A nanobody against a DUF424 domain-containing protein

A tyrosine in one of the target's loops was the landmark of this site, because all three CDRs of the starting nanobody met on it. Beside it lay a lysine, a short helix and a sheet with mixed polar and hydrophobic side chains. The target was a DUF424 domain-containing protein from Candidatus Micrarchaeota, possibly a single domain of it. Every complex described here was modeled, and every binding outcome was predicted from those models rather than measured.

The target sequence: MLLMKIFKKKNEKIVAVCDAELIGKVLREGELVLNLEKYADFYNGEQADEESVERELLTATSINLVGDKATGIAKRMKLVRDSDIKRIQKVPHVQVYRI

The starting nanobody: QVQLQESGGGLVQAGGSLRLSCAASAAIFFIPEMGWYRQAPGKERAAAAAALAFGPSSAADSVKGRFTISRDNAKNTVYLQMNSLKPEDTAVYYCAATTFYSDRPAYWGQGTQVTVSS

Residues are numbered sequentially along each chain, without an antibody numbering scheme. The landmark was the target's Y39, touched by the binder's P32, L52 and F100. CDR1 also lay against the target's I14, Q95 and Y97, CDR2 reached its F7 and F42, and CDR3 paired with its strand at V33. Each trial made substitutions in the parent, meaning the best design up to that point.

Trial 1. D to E at position 103, in CDR3, left predicted binding about the same. Like the aspartate, the glutamate formed a salt bridge with the target's R28 and rested against its V33. Either acid apparently had enough reach, and the parent kept D103.

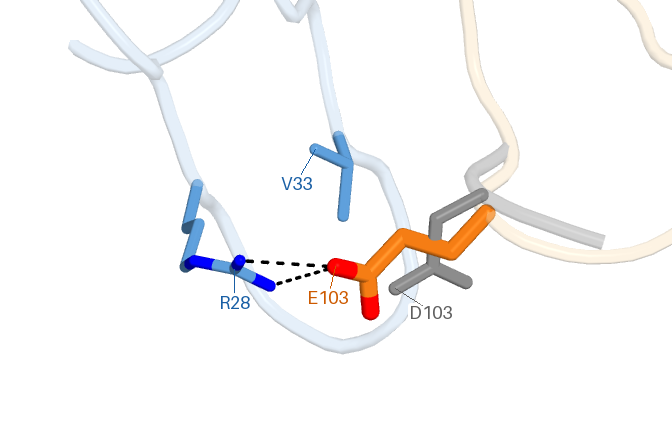
D to E at position 103 beside the target's R28 and V33, with the old side chain gray, the new one orange and target residues blue. Only one of the repeated predictions is pictured each time, with dashes for its possible hydrogen bonds; the text counts only contacts that most of the models share.

Trial 2. With F to S at position 54, in CDR2, predicted binding was stronger. The phenylalanine had only packed against the target's F7 and F42. Serine kept those contacts and added hydrogen bonds to the target's K5 and D41, including the D41 backbone. Its neighbors engaged too: the binder's A53 met F42, its G55 backbone bonded to D41, and its E33 packed against Y39. The small side chain probably let the loop settle closer while its hydroxyl served the charged groups. This design became the parent.

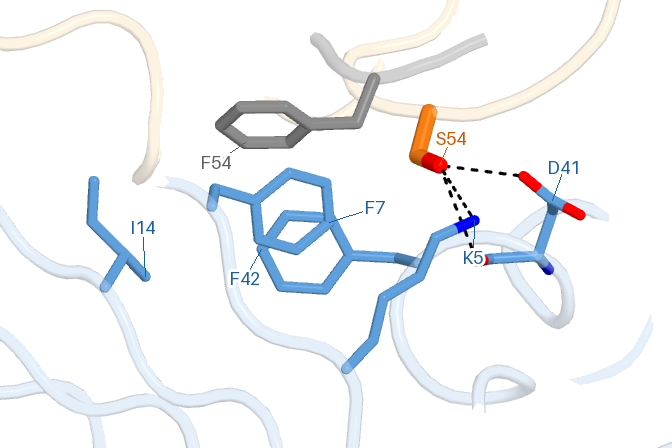
F to S at position 54, with the target's K5, F7, I14, D41 and F42.

Trial 3. F to L at position 29, in CDR1, together with F to W at position 100, in CDR3, was computed to be favorable. In the parent, F29 only grazed the target's E12, whereas leucine packed against its I14. Tryptophan occupied the same pocket as F100, among the target's L34, Y39, F42, Y43 and H93, but turned a packing contact with Q95 into a hydrogen bond. An indole can donate such a bond and a phenyl ring cannot. This trial could not divide the credit, and both substitutions were carried forward.

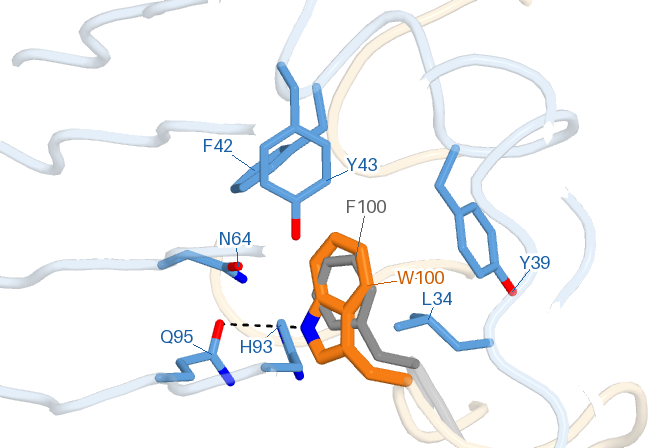
F to W at position 100, among the target's L34, Y39, F42, Y43, N64, H93 and Q95.

Trial 4. P to L at position 32 in CDR1, G to D at position 55 in CDR2 and Y to D at position 101 in CDR3 made predicted binding much weaker. The nanobody adopted a different pose. Its residue 32 left the target's Y39 for E12, I14, S62 and R98, and its residue 55 exchanged the bond to D41 for a salt bridge with R98. The binder's Y101 had paired with the V33 backbone, packed against K86, I88 and H93, and hydrogen bonded to H93, but aspartate merely brushed K9. Losing that anchor, or placing an acid near D41, may have displaced the binder. The parent stood.

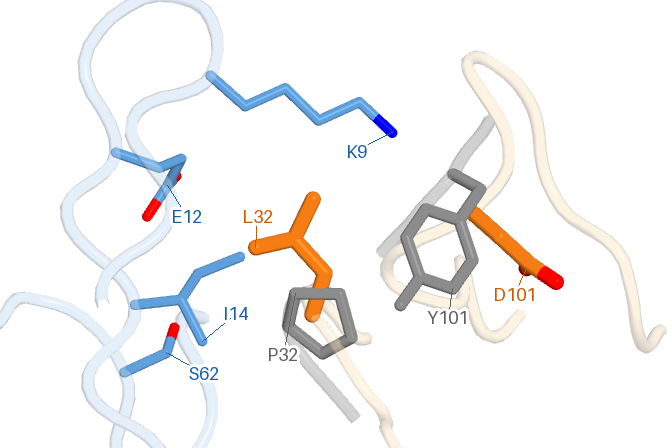
Y to D at position 101 and P to L at position 32, with the old binder laid onto the new pose and the target's K9, E12, I14 and S62 drawn.

Trial 5. L to F at position 29, S to F at position 54 and T to D at position 98, in CDR3, were computed to be strongly unfavorable. Some contacts looked attractive: the binder's F29 spread from the target's I14 to S62, N64, Q95 and Y97, and its D98 formed a salt bridge with K38 where threonine had hardly reached Y39. However, the hydrogen bonds at position 54 vanished, along with the neighboring contacts gained in trial 2. The additions evidently did not compensate, and nothing was kept.

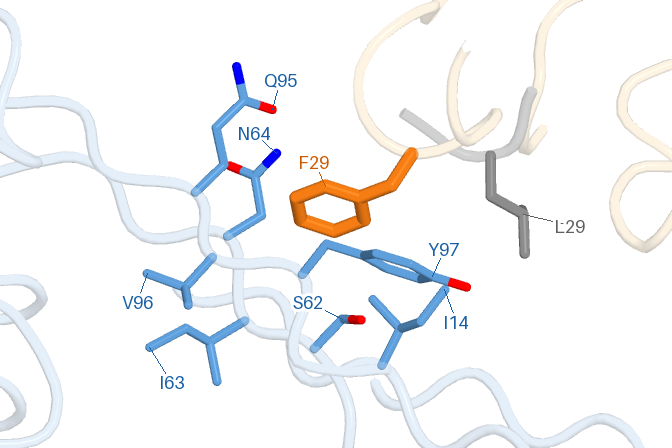
L to F at position 29, with the old binder laid onto the new pose and the target's I14, S62, I63, N64, Q95, V96 and Y97 drawn.

Trial 6. Predicted binding hardly moved with L to V at position 29, F to Q at position 30 and S to I at position 102. In CDR1, valine held the target's I14 and added Y97. Glutamine gave up the phenylalanine's contacts with I14 and S62 but stayed on Q95 and Y97, with a new backbone hydrogen bond to Q95. In CDR3, isoleucine lost the serine's backbone pairing with V33, and the binder's E33 also came off Y39. Gains and losses may have balanced, and the parent was retained.

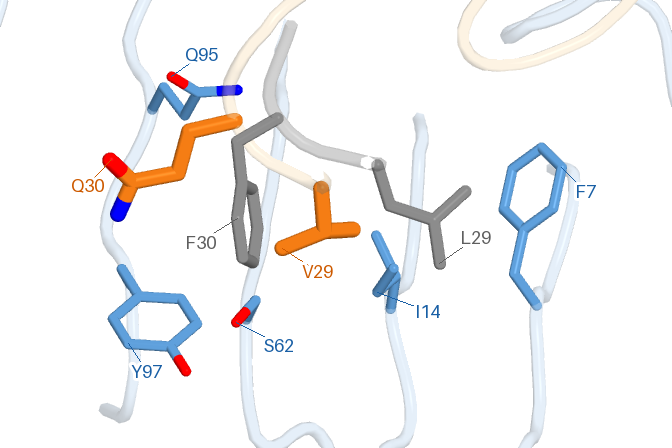
F to Q at position 30 and L to V at position 29, with the target's F7, I14, S62, Q95 and Y97.

Trial 7. E to K at position 33, in CDR1, with T to L at position 98, gave far weaker predicted binding. The glutamate's salt bridge with the target's K38 was replaced by two positive charges close together. Leucine, like threonine, scarcely touched Y39. The binder's D103 also lost its bridge to R28, although its Y101 gained the target's L32. Charge repulsion was the likeliest cause, though it was not tested alone, and both substitutions were dropped.

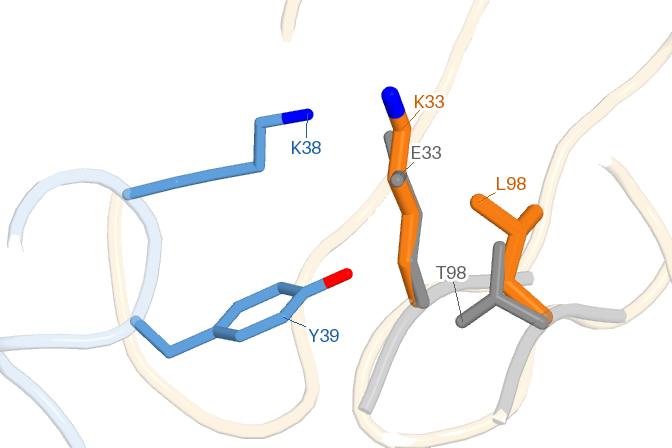
E to K at position 33 and T to L at position 98, beside the target's K38 and Y39.

Trial 8. Combining L to P at position 29, F to W at position 30 and W to F at position 100 was computed to be highly unfavorable. Proline touched the target's Y97 instead of I14, while the new tryptophan kept only I14, giving up S62, Q95 and Y97. The binder's I28 picked up Y97, but its E33 left Y39, and its F100 lacked the Y43 contact and Q95 hydrogen bond. A rigid proline beside a bulky ring may have fitted the sheet poorly. The parent remained.

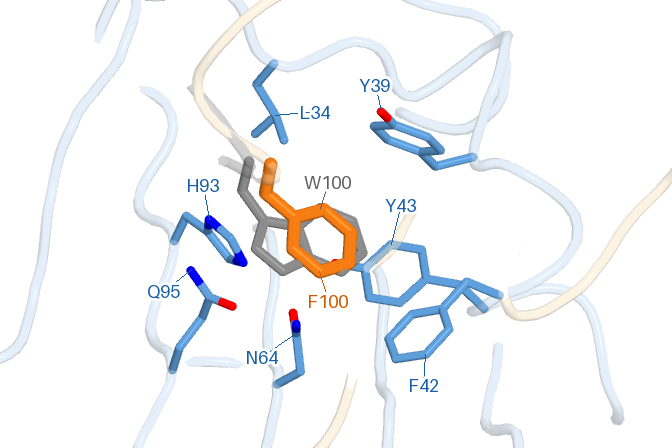
W to F at position 100, with the target's L34, Y39, F42, Y43, N64, H93 and Q95.

Trial 9. On its own, W to F at position 100 weakened predicted binding. Phenylalanine still packed against the target's L34, Y39, F42, H93 and Q95, but missed Y43 and could not hydrogen bond to Q95. This isolated the value of tryptophan, probably its larger ring and its NH group, and W100 stayed. The loss was smaller than in trial 8, suggesting that the CDR1 substitutions there had added a cost.

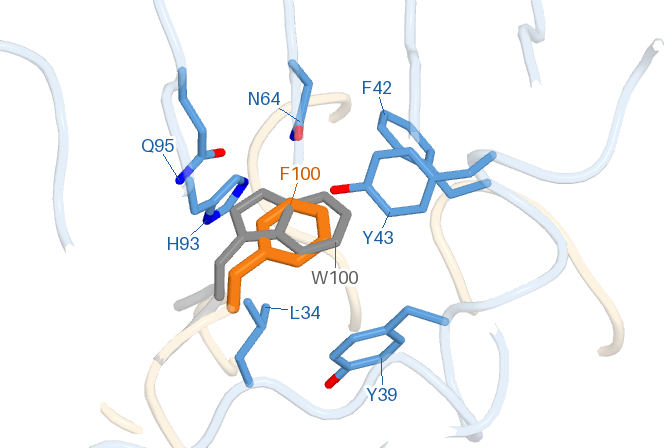
W to F at position 100, surrounded by the target's L34, Y39, F42, Y43, N64, H93 and Q95.

Trial 10. After F to L at position 30, L to K at position 52, in CDR2, and G to F at position 55, predicted binding was much weaker. The binder's L30 lay on the target's Q95 and Y97 and bonded to Q95 through its backbone, but lost I14 and S62. Leucine at 52 had packed against K38 and Y39, whereas lysine found no stable partner, perhaps repelled by K38. Phenylalanine at 55 met I14 instead of bonding to D41, and the binder's S54 lost its hydrogen bonds although it was unchanged. Disruption of CDR2 seemed the main problem, and the variant was discarded.

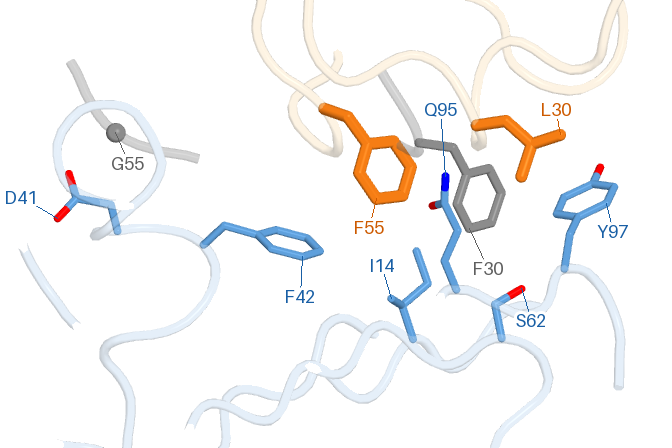
F to L at position 30 and G to F at position 55, with the target's I14, D41, F42, S62, Q95 and Y97.

Trial 11. S to F at position 54, made alone, was computed to be strongly unfavorable. The ring packed against the target's F7, I14 and F42, but the bonds to K5 and D41 disappeared, as did the supporting contacts of the binder's E33, A53 and G55. Extra hydrophobic contact apparently could not replace the polar network. This substitution could by itself account for a loss like that of trial 5, and serine stayed.

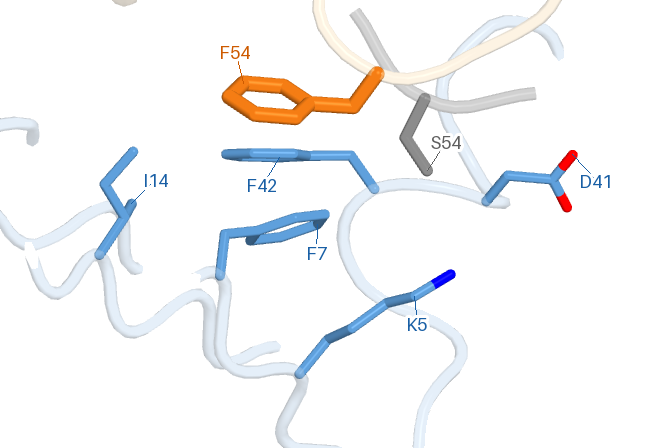
S to F at position 54, with the target's K5, F7, I14, D41 and F42.

Trial 12. S to F at position 54, T to D at position 98 and S to D at position 102 sharply weakened predicted binding. The model could not place the nanobody reliably, so no new contacts could be read. The parent's S54 had bonded to the target's K5 and D41, and its S102 had paired with V33. Phenylalanine at 54 was already a liability, leaving the role of the two acids unclear. None was adopted.

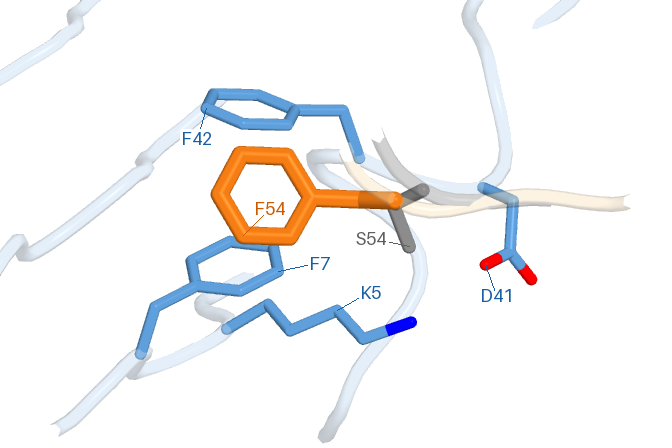
S to F at position 54, with the variant laid onto the earlier design's pose beside the target's K5, F7, D41 and F42.

Trial 13. For S to T at position 54, predicted binding was weaker. Threonine kept the packing on the target's F7 and F42 and a hydrogen bond to D41. It lost the bonds to K5 and the D41 backbone, reaching the F42 backbone instead. Elsewhere the binder's F30 gained a backbone bond to Q95 and its E33 left Y39. The added methyl probably redirected the hydroxyl, so even this close relative did not displace serine.

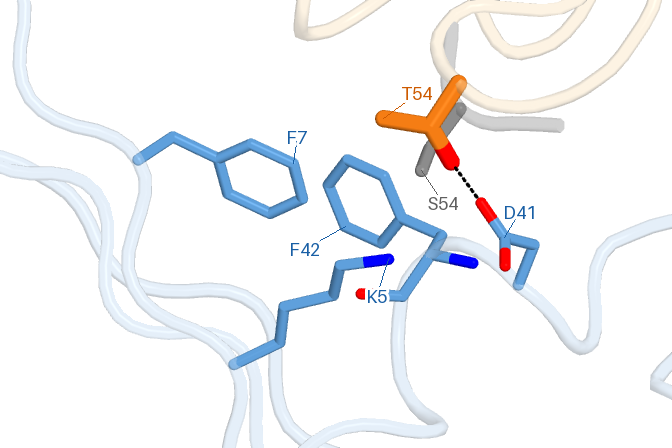
S to T at position 54, with the target's K5, F7, D41 and F42.

Trial 14. S to E at position 54, G to D at position 55 and W to S at position 100 were computed to be very unfavorable, and no dependable pose emerged. In the parent's arrangement, the acids would have crowded the target's D41, to which both original residues had bonded. Serine would also have left the pocket around Y39, F42 and Y43 largely empty. Either effect was plausible, and the parent was unchanged.

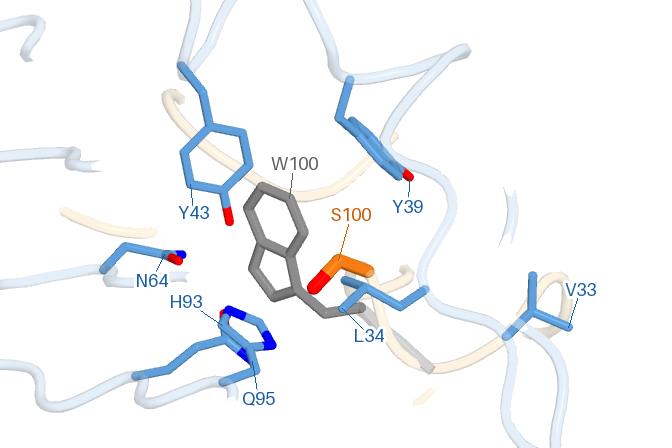
W to S at position 100, with the target's V33, L34, Y39, Y43, N64, H93 and Q95.

Trial 15. S to R at position 54, with T to I at position 99, in CDR3, made predicted binding far weaker. Arginine packed against the target's F7 and F42 but formed no salt bridge with D41. The serine's hydrogen bonds were lost, as was that of the binder's G55. Isoleucine had no lasting contact where threonine had grazed Y39. Arginine was probably too long here, and the target's K5 may have opposed its charge. Neither was kept.

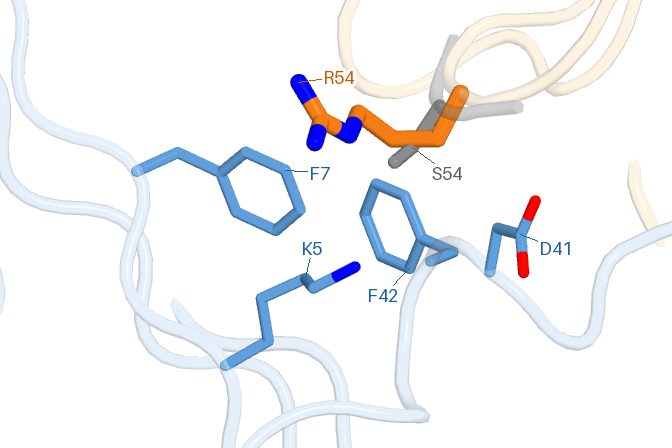
S to R at position 54, with the target's K5, F7, D41 and F42.

Trial 16. F to L at position 30, L to Q at position 52 and Y to M at position 101 yielded stronger predicted binding. Leucine preserved the contacts with the target's I14, S62, Q95 and Y97 and added a backbone bond to Q95. Glutamine stayed against K38 and Y39 while hydrogen bonding to the K38 backbone. Methionine lost the tyrosine's bond to H93, but kept the V33 pairing and the packing on K86, I88 and H93, and also reached the target's L32. The binder's W100 lost touch with L34. Flexible side chains may have fitted these surfaces better, but none could be credited alone. All three entered the new parent.

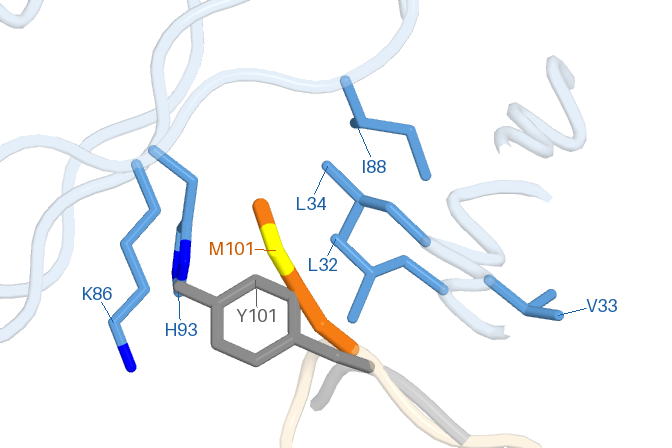
Y to M at position 101, with the target's L32, V33, L34, K86, I88 and H93.

Trial 17. L to F at position 29, S to T at position 58, in CDR2, and W to F at position 100 were computed to be strongly unfavorable. The binder's F29 added the target's K9 to F7 and I14, and its A27 met Y97, but its L30 lost the backbone bond to Q95. Position 58 had no consistent contact either way. F100 again lacked the Q95 hydrogen bond, which fitted trial 9, although the contacts did not fully explain so large a loss. The parent was retained.

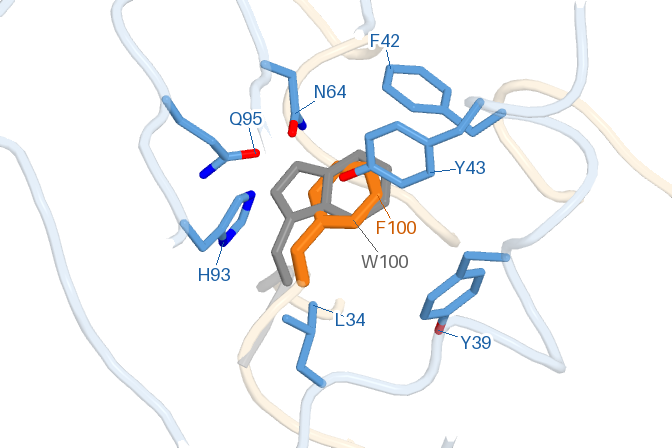
W to F at position 100, with the target's L34, Y39, F42, Y43, N64, H93 and Q95 drawn.

The best design came from trial 16 and differed from the start at L29, L30, Q52, S54, W100 and M101. Its predicted binding was far stronger, and its interface was modeled with confidence.

Its sequence: QVQLQESGGGLVQAGGSLRLSCAASAAILLIPEMGWYRQAPGKERAAAAAAQASGPSSAADSVKGRFTISRDNAKNTVYLQMNSLKPEDTAVYYCAATTWMSDRPAYWGQGTQVTVSS

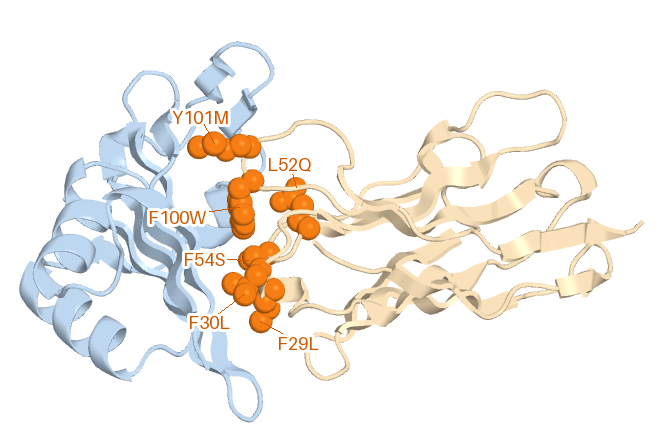
The final complex, with the target pale blue, the binder pale orange and the side chains that differ from the start as orange spheres.

The predictions favored two binder residues most clearly, each tested alone. Position 54 called for serine, small enough to sit against the target's F7 and F42 while bonding to K5 and D41. Position 100 called for tryptophan, filling the pocket of Y39, F42, Y43 and H93 and bonding to Q95.

With less certainty, they favored leucines at binder positions 29 and 30 over the target's sheet around I14, glutamine at 52 beside K38, and methionine at 101 against L32, K86, I88 and H93, with the CDR3 backbone paired to V33. Acids suited position 33, opposite the target's K38, and position 103, opposite its R28, where either length served. The models argued against positive charge near K38, anything larger than serine at 54, replacing the glycine at 55, and shrinking the ring at 100.